Fitting an antibody Fv to a PRC-barrel domain

A cysteine on a short strand, next to a lysine and close to two more cysteines, marks the site considered here. The target is a PRC-barrel domain-containing protein from Bacillota, possibly a single domain of it, and the binder is an antibody Fv. Every structure and binding outcome below is computed, and none is measured.

The target sequence is MRLCELQEKEVINVCNCKCLGNVIDLEFDEKTGCIQALIVPGPCKLFGMFGHEFEFCIPWKCIVRIGPDIILVEIKEEDCRRKL

The starting design is VH: QVQLVQSGAEVKKPGASVKVSCKASGYTLSSYPINWVRQAPGQGLEWMGWILAGADYTNYAQKVQGRVTMTADTSTSTAYMDLRSLRSDDTAVYYCARGFDREQLFSLGVWGQGTTVTVSS VL: DIVMTQTPLSLSVTPGQPASISCKSSQSLLDVDGDNILYWYLQKPGQPPQLLIYKASNRFSGVPDRFSGSGSGTDFTLKISRVEAEDVGIYYCMQGFNNPATFGQGTKVEIK

Predicted complex (target, then binder):
Amino acid sequence: MRLCELQEKEVINVCNCKCLGNVIDLEFDEKTGCIQALIVPGPCKLFGMFGHEFEFCIPWKCIVRIGPDIILVEIKEEDCRRKL
Amino acid sequence: QVQLVQSGAEVKKPGASVKVSCKASGYTLSSYPINWVRQAPGQGLEWMGWILAGADYTNYAQKVQGRVTMTADTSTSTAYMDLRSLRSDDTAVYYCARGFDREQLFSLGVWGQGTTVTVSS
Amino acid sequence: DIVMTQTPLSLSVTPGQPASISCKSSQSLLDVDGDNILYWYLQKPGQPPQLLIYKASNRFSGVPDRFSGSGSGTDFTLKISRVEAEDVGIYYCMQGFNNPATFGQGTKVEIK
């Protein structure tokens, strides 16, 4: 699977049946080459002049299923958000 | 336009099974979860679970866990809810429902017409 | 599971008068995006439920502006500014914040 194919998939949190959006970046361990997390953008907030206030950093271990068009994750969203 | 059309009413005896169908049109079935909600006569709404066919994933309410199977046939654009070991308190109208958009999948803006299942001896 | 408590359970209203329905959740429904994941449905006699309000305060397409939702966290209210005969039915709040989704007990609205 190529990165561009992964980025085409929508991420859905099974805990609340919410579509979080698409993968925009990855974190990986430079020593092993293993993917550590998926990065999904947070929503634009108030005023619209500031892009995203946060992003979701979703640990790879939280992936339940990778389908053709969808990535299912099981997360507590408050634990995965990271301020930008 | 998005529609959900359900199978007709069923009368069953205790201990039997029922399989309710929900045919989707106007969208790709595998792209949205299908929720199942039931309503016993004179009672409120009870969520039973959901299926996302595009990920082969199901989630069942604890009360019906072990007796329910939710499936989908993407070639016919049809979701199914199979409830086994029927009891008289399973008498209800069974609805399938879908979120109106992809952002809030529990914003159930599209509902089937309902399927009445009567369990009586 | 998140418990949803509606009050009153029954409401008899003179046509043209306002109505107000309360929904309280056993925990906050405010998500990380700042949205309250609370929905209002109307079930008219003999019909499936229909969505009225999503994210606590947003009217769904085709819903008259006499319906409004408000509240945040654990306390939510549905208001009908002028009840009409077509508004008769059972109103349900629902949370979609945590699995499993749960409904309030329902509020039956009648015309007297």
């Amino acid at each position: 699977m190529r990165l561009c194919e992964l980025q085409e998939k929508e991420v859905i949190n099974v805990c609340n049946c919410k579509c979080l959006g698409n993968v925009i970046d990855l974190e990986f361990d430079e020593k092993t080459g293993c993917i550590q997390a998926l990065i999904v953008p947070g929503p634009c907030k108030l005023f619209g002049m500031f892009g995203h206030e946060f992003e979701f950093c979703i640990p790879w271990k939280c992936i339940v299923r990778i389908g053709p068009d969808i990535i299912l994750v099981e997360i507590k969203e408050e634990d995965c958000r990271r301020k930008l | 336009q998005v529609q959900l059309v359900q199978s007709g009413a069923e009368v069953k005896k205790p201990g039997a099974s029922v399989k309710v169908s929900c045919k989707a049109s106007g969208y790709t079935l595998s792209s949205y979860p299908i929720n199942w909600v039931r309503q016993a006569p004179g009672q409120g709404l009870e969520w039973m679970g959901w299926i996302l066919a595009g990920a082969d994933y199901t989630n069942y309410a604890q009360k019906v866990q072990g007796r329910v199977t939710m499936t989908a046939d993407t070639s016919t654009s049809t979701a199914y809810m199979d409830l086994r070991s029927l009891r008289s308190d399973d008498t209800a109208v069974y609805y399938c429902a879908r979120g109106f958009d992809r952002e809030q999948l529990f914003s159930l803006g599209v509902w089937g017409q309902g399927t009445t299942v009567t369990v009586s001896s | 599971d998140i418990v949803m408590t509606q009050t009153p359970l029954s409401l008899s209203v003179t046509p043209g008068q306002p109505a107000s329905i309360s929904c309280k959740s056993s925990q906050s429904l405010l998500d990380v995006d700042g949205d309250n994941i609370l929905y209002w449905y109307l079930q008219k006699p003999g019909q499936p439920p229909q969505l009225l309000i999503y994210k606590a305060s947003n009217r769904f397409s085709g819903v008259p502006d006499r319906f409004s939702g408000s509240g945040s966290g654990t306390d939510f209210t549905l208001k009908i500014s002028r009840v009409e005969a077509e508004d008769v039915g059972i109103y349900y709040c629902m949370q979609g914040f945590n699995n499993p989704a749960t409904f309030g007990q329902g509020t039956k609205v009648e015309i007297k």

Numbering is sequential along each chain. Binder residues carry VH or VL, and unprefixed residues belong to the target. Initially, VH P33, VH L105 and VH F106 surround that cysteine, C17. CDR-H2 lies against V14, V64, R65, I70 and L72, while two CDR-L1 aspartates pair with K18. Each step modifies the running best and is compared with it.

What happens with VH D56E and VH Y57I? The design comes out far behind in the prediction. In CDR-H2, VH D56 has a backbone hydrogen bond to R65, and VH Y57 covers V14, V64 and L72. Isoleucine may be a poor substitute for that broad ring, but the variant cannot be placed reliably, so its contacts are unknown.

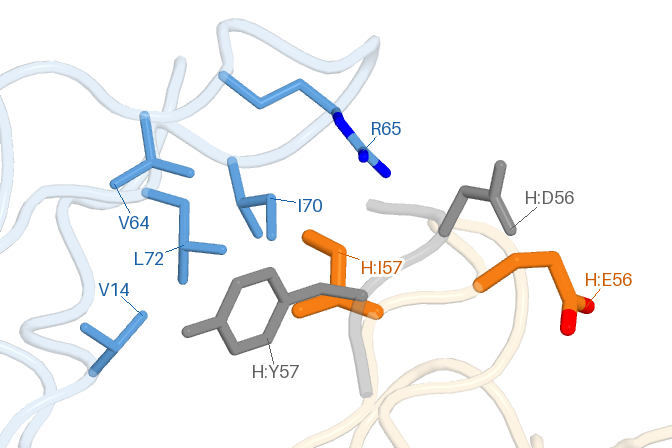
VH Y57I and VH D56E near V14, V64, R65 and L72, with old side chains gray, new ones orange and target residues blue. These views use one predicted model apiece and draw its polar contacts as dashes; the text counts only contacts that most of the models share.

How do VL D31Q, VL D33N and VL N98W fare? The modelled interaction gets much weaker. Both aspartates form salt bridges with K18, whereas VL N98 only grazes C15. No dependable pose emerges. Neutralizing both partners of the lysine is a plausible cause, though the bulky tryptophan may contribute.

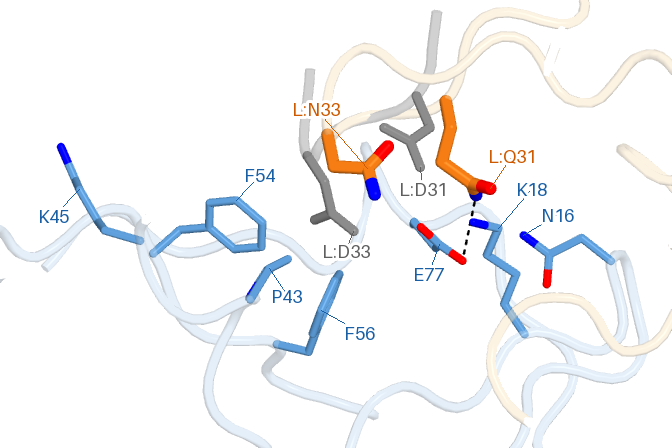
VL D33N and VL D31Q near K18, P43 and E77.

What follows from VH W50L, VH D56Y and VL G96H? They are predicted to destabilize the complex. VH W50 rests on V14, VH D56 bonds to R65, and VL G96 brushes N16. The changes shrink one side chain and enlarge two, but the new placement is too uncertain to show which matters.

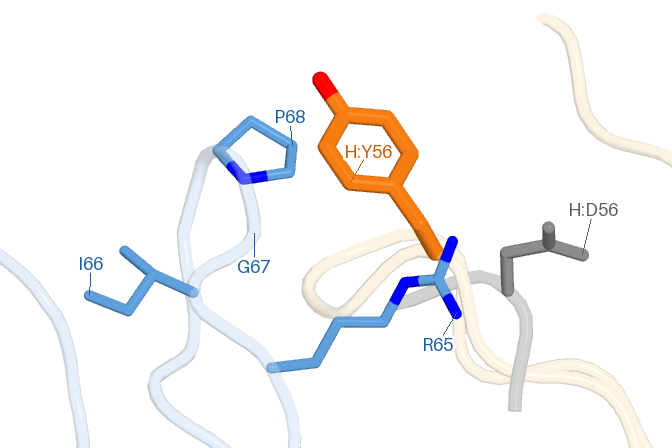
VH D56Y beside R65, I66, G67 and P68.

Where do VH A55W, VH D56W and VL V32E leave the design? It falls far behind in the prediction. VH A55 touches L72 and, like VH D56, bonds to R65, while VL V32 sits against F56, E77 and E78. Adjacent tryptophans could crowd CDR-H2, and glutamate could repel the acidic pair, although there is no trustworthy pose to confirm either idea.

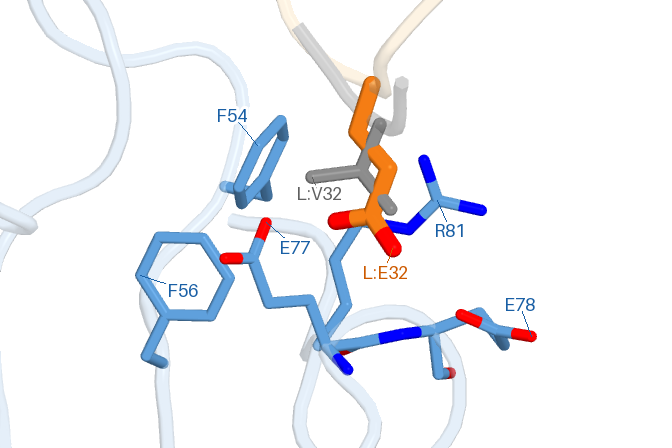
VL V32E near F56, E77, E78 and R81.

What do VH P33A, VH E103Q and VL V32I do? The modelled interaction gets stronger, and all three are carried forward. VH A33 gives up the proline's contact with C17, which VH W50 now reaches. VH Q103 lies against C19 and pairs with its backbone, where the glutamate hardly made contact. VL I32 keeps E77 and E78, leaves F56, and rests on R81 instead of hydrogen bonding to it. Elsewhere, VH G54 gains backbone bonds to D69 and I70. The added backbone pairing may explain the gain, but no single change can be credited.

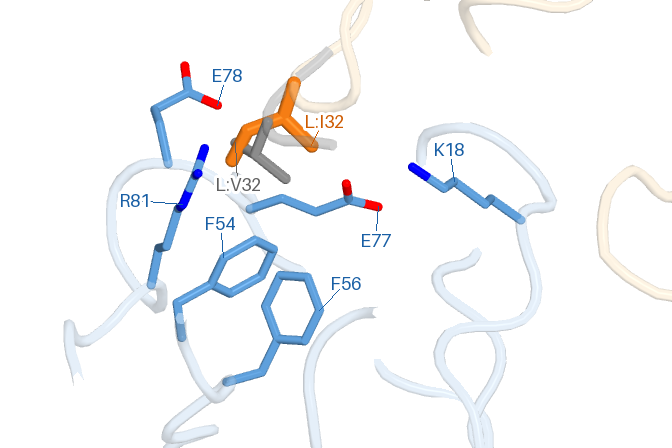
VL V32I near F56, E77, E78 and R81.

What is the effect of VH Q104H, VH L105Y and VL I37M? The set is predicted to destabilize the complex greatly. In CDR-H3, VH L105 contacts I12 and C17 and pairs with the C17 backbone. Tyrosine keeps the contacts but loses the bond, and VH Q103 stops resting on C19. VH H104 and VL M37 make no lasting contact. Larger side chains may be pushing the loop off the target strand.

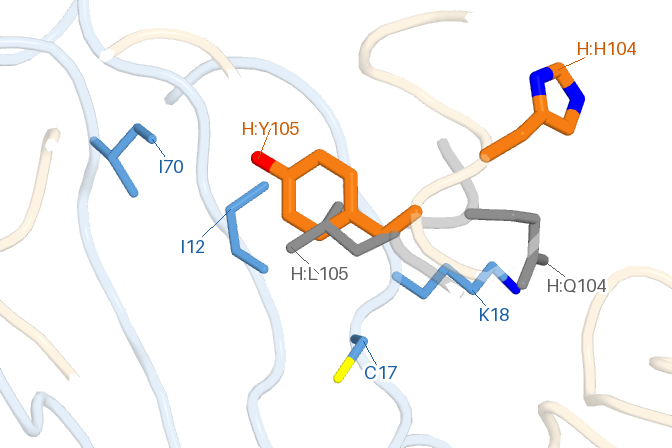
VH L105Y and VH Q104H near I12, C17 and K18.

How does the design respond to VL D31I and VL F97I? It comes out far behind in the prediction. VL D31 pairs with K18, which isoleucine cannot do, and VL F97 skims C15 and N16. The lost charge is a reasonable suspect, but the model settles on no reliable arrangement.

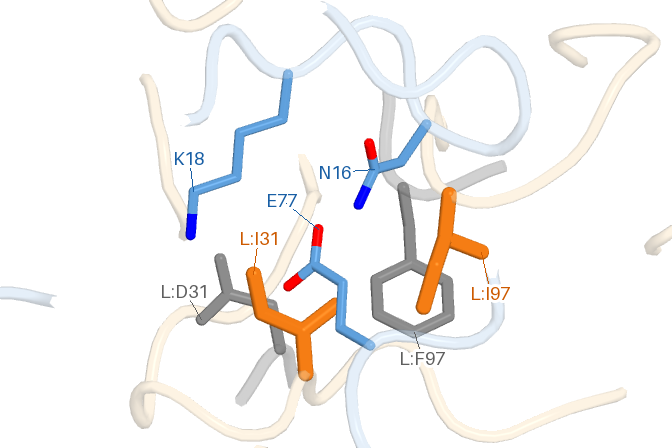
VL D31I and VL F97I near N16, K18 and E77.

What about VH G54E with VH L105N? The modelled interaction gets weaker. VH E54 lies along G67 through I70 and bonds to the backbone of D69 and I70, but brings its negative charge close to D69. VH N105 stays on C17 while losing the leucine's contact with I12. Both repulsion and reduced hydrophobic cover could play a part.

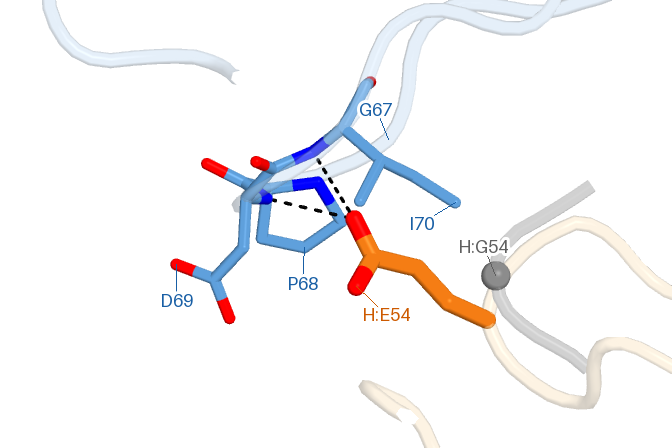
VH G54E near G67, P68, D69 and I70, with the old binder laid onto the new pose.

How does VH G54N with VH A55Y compare? It lands far behind in the prediction. VH A55 fits against I70 and L72, whereas tyrosine reaches G67 and P68 and takes over the bonds to D69 and I70, leaving VH N54 without a steady partner. CDR-H3 loses its backbone pairing with C17 and C19, which suggests that bulk in one loop can unseat another.

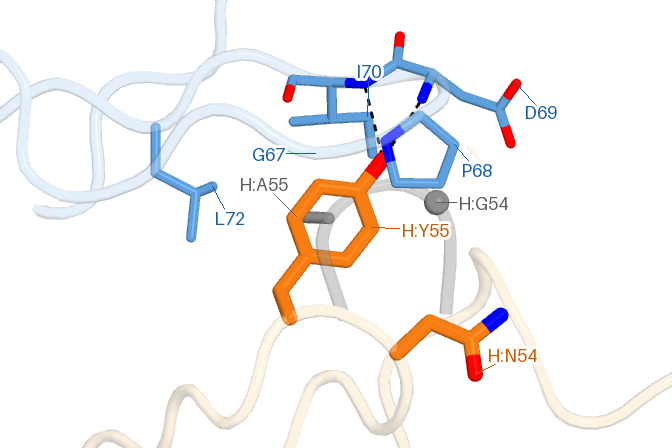
VH A55Y and VH G54N near P68, D69, I70 and L72.

What does VH L52F do alone? It is predicted to destabilize the complex sharply. The leucine touches I70, and phenylalanine adds I12 and L72. However, VH G54 loses both backbone bonds and VL N99 leaves C17. The ring may act as a wedge, making more contacts locally while disturbing the overall fit.

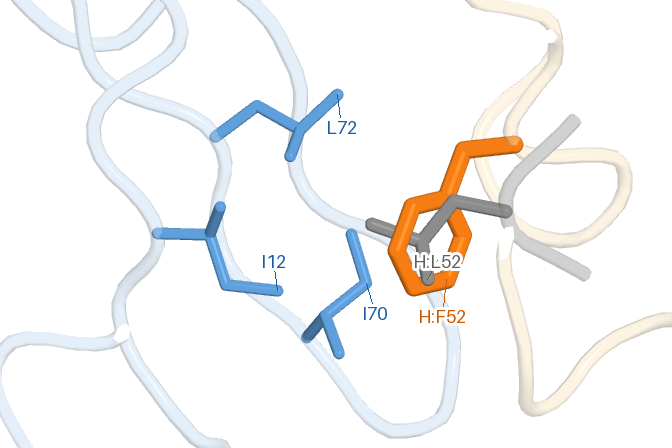
VH L52F beside I12, I70 and L72.

And what does VH G54A do alone? The prediction is about level, and the running best keeps its glycine. Alanine forfeits the backbone bonds to D69 and I70 and only brushes that loop, while VH A55 gains a backbone bond to R65, perhaps in compensation. Losing the glycine's bonds therefore seems insufficient to explain the previous step.

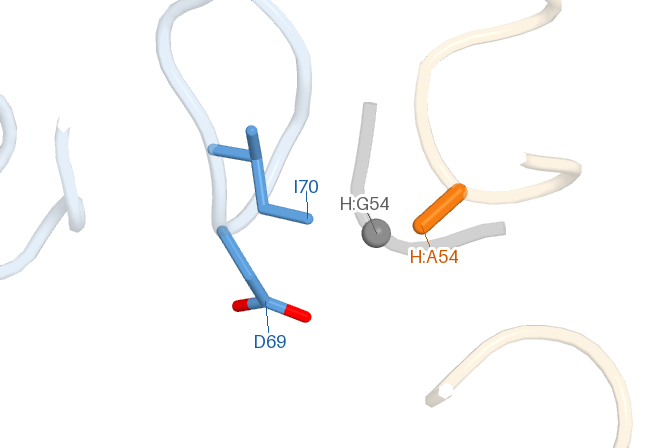
VH G54A beside D69 and I70.

What comes of VH Y57N and VL D31E? The modelled interaction gets much weaker. VH Y57 spreads over V64, R65 and L72, whereas asparagine offers only a hydrogen bond to R65, and VH A55 also loses L72. Since VL E31 preserves the K18 salt bridge, the missing ring is the likelier cause, though it is not tested separately.

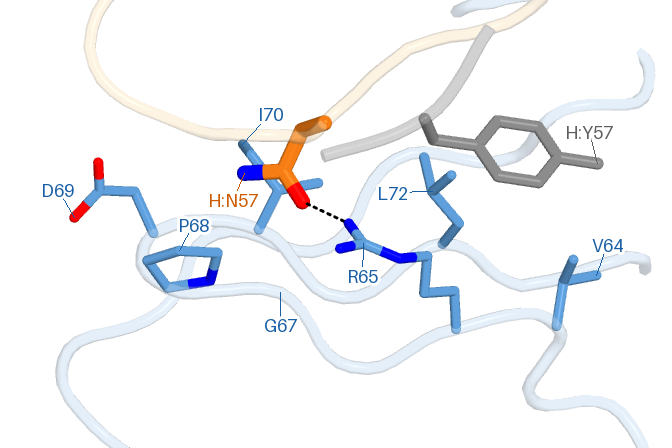
VH Y57N near V64, R65 and L72.

Where do VH S31R and VH Q104N take the design? It comes out ahead in the prediction and becomes the running best. Neither serine nor arginine at VH 31 holds a steady contact here, and VH 104 merely shifts its light touch from C17 and K18 to N16 and C17. VH S30 gains a hydrogen bond to D69 and VH L52 reaches L72, although VH Q103 loses its packing against C19. The benefit appears indirect.

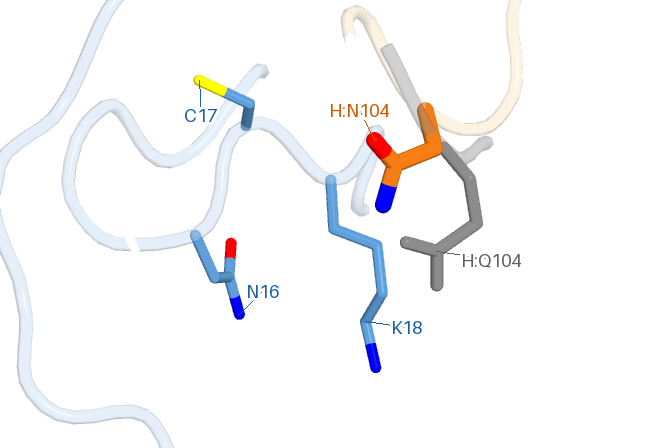
VH Q104N near N16, C17 and K18.

What happens with VH L29F? It is predicted to stabilize the complex and is kept. Neither side chain at this CDR-H1 position has a steady target contact. Yet VH R31 now meets D69 and VH D56 forms a salt bridge with R65, while VH W50 leaves V14 and VH L52 leaves L72. Phenylalanine may reposition the loops by filling space within the antibody.

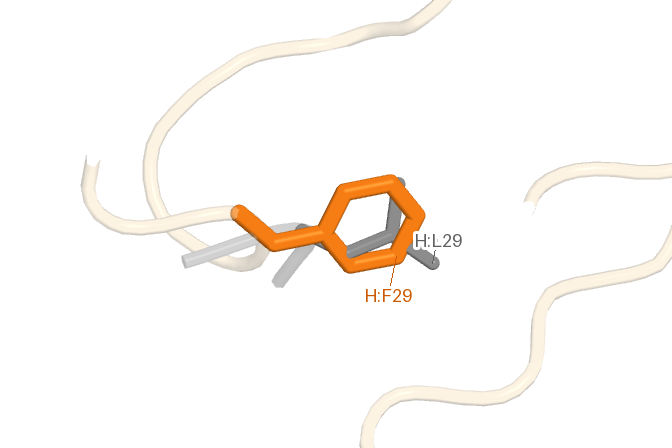
VH L29F, with no target residue close enough to be drawn.

How do VH S30T, VH L52F and VH L105Q fare together? The design comes out behind in the prediction. Threonine preserves the D69 hydrogen bond, and glutamine keeps C17 but abandons I12. VH F52 again spans I12, I70 and L72, while the VH G54 backbone bonds and the VH D56 salt bridge disappear. This resembles the disturbance seen with that ring alone.

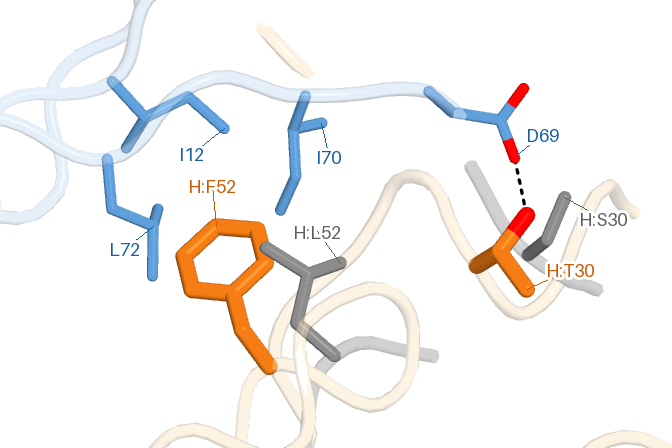
VH L52F and VH S30T near I12, D69, I70 and L72.

What if VH S30T and VH L52F come with VL I37M instead? The modelled interaction gets far weaker. VH T30 still bonds to D69, and VL 37 stays out of steady contact. The phenylalanine covers the same patch, and CDR-H2 loses backbone bonds to R65, D69 and I70. Given its result alone, VH L52F is the leading suspect, though the contacts do not explain why this drop is larger than the previous one.

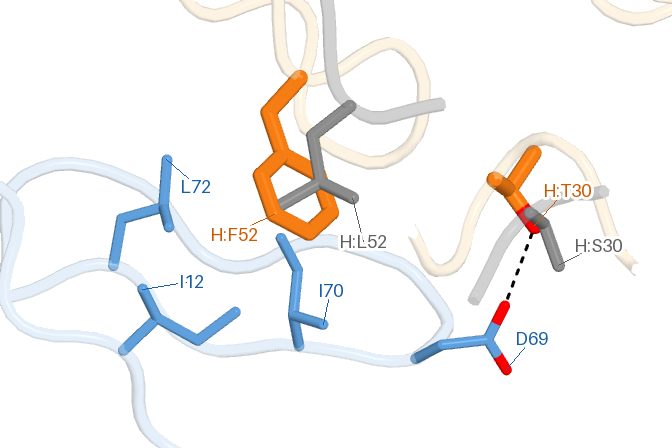
VH L52F and VH S30T beside I12, D69, I70 and L72.

What results from VH G54S, VL I32V and VL D33E? They are predicted to destabilize the complex. Serine loses the glycine's backbone bonds, and valine trades R81 for F54 and F56. VL E33 touches P43 but no longer pairs with K18, so preserving a charge need not preserve its salt bridge. CDR-H1 also releases D69, and the VH D56 salt bridge breaks. The cost may be spread across both chains.

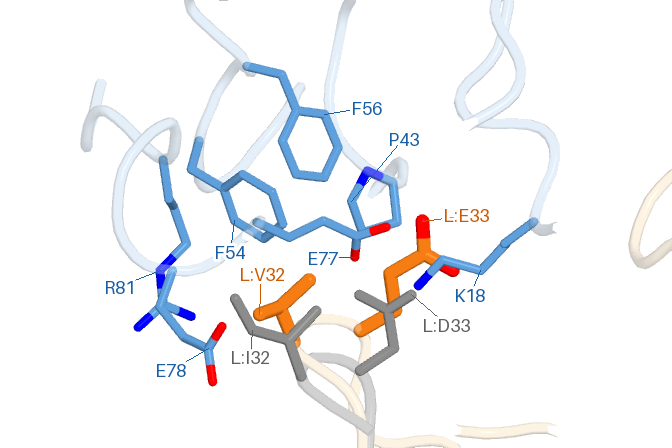
VL I32V and VL D33E near K18, P43, F54, F56 and R81.

What is the outcome of VH D56L, VL I32H and VL G96R? The design comes out far behind in the prediction. Leucine keeps the backbone bond to R65 and touches P68, but cannot form the salt bridge. Histidine only grazes E78 and R81, where isoleucine sat closely, and arginine scarcely reaches C17. CDR-H3 also loses its backbone pairing with C17 and C19, possibly through crowding by the arginine.

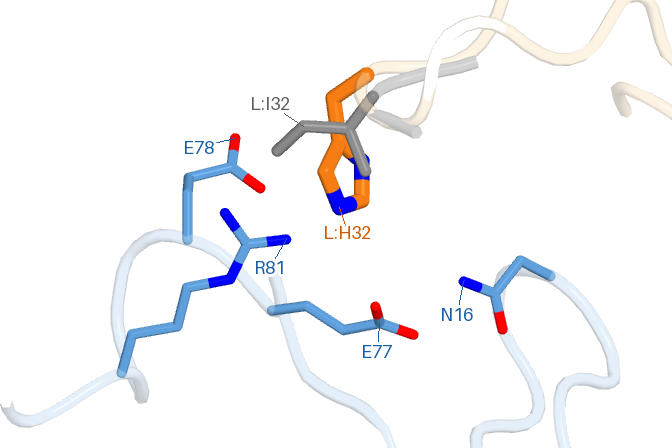
VL I32H near E77, E78 and R81, with the old binder laid onto the new pose.

The overall best design carries VH L29F, VH S31R, VH P33A, VH E103Q, VH Q104N and VL V32I. It comes out far ahead of the start in the prediction, with an interface modelled at moderate confidence.

Its sequence is VH: QVQLVQSGAEVKKPGASVKVSCKASGYTFSRYAINWVRQAPGQGLEWMGWILAGADYTNYAQKVQGRVTMTADTSTSTAYMDLRSLRSDDTAVYYCARGFDRQNLFSLGVWGQGTTVTVSS VL: DIVMTQTPLSLSVTPGQPASISCKSSQSLLDIDGDNILYWYLQKPGQPPQLLIYKASNRFSGVPDRFSGSGSGTDFTLKISRVEAEDVGIYYCMQGFNNPATFGQGTKVEIK

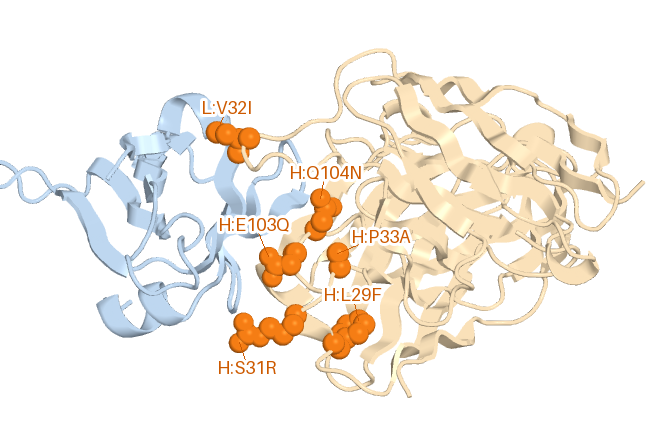
The whole final complex, with the target pale blue, the binder pale orange and side chains that differ from the start as orange spheres.

The predictions favor a binder that pairs backbone to backbone with the target's cysteine stretch: VL N99 with C15, VH L105 with C17 and VH Q103 with C19. Leucine at VH 105 also covers I12, while the aromatic VH W50 and VH F106 flank C17. On the patch formed by V64, I70 and L72, they favor leucine at VH 52, small residues at VH 54 and VH 55, and tyrosine at VH 57. Complementary charges surround this core, with VL D31 and VL D33 on K18, VH D56 on R65, VH R102 on E10, and VH R31 joining VH S30 on D69. Isoleucine suits VL 32, and phenylalanine at VH 29 appears to help from behind the interface.

The clearest thing to avoid is phenylalanine at VH 52. With less certainty, because the changes come in groups, the predictions also disfavor bulk at VH 55 or VL 96, acids facing D69 or E77 and E78, and replacing VH Y57, VH L105 or the salt-bridging aspartates.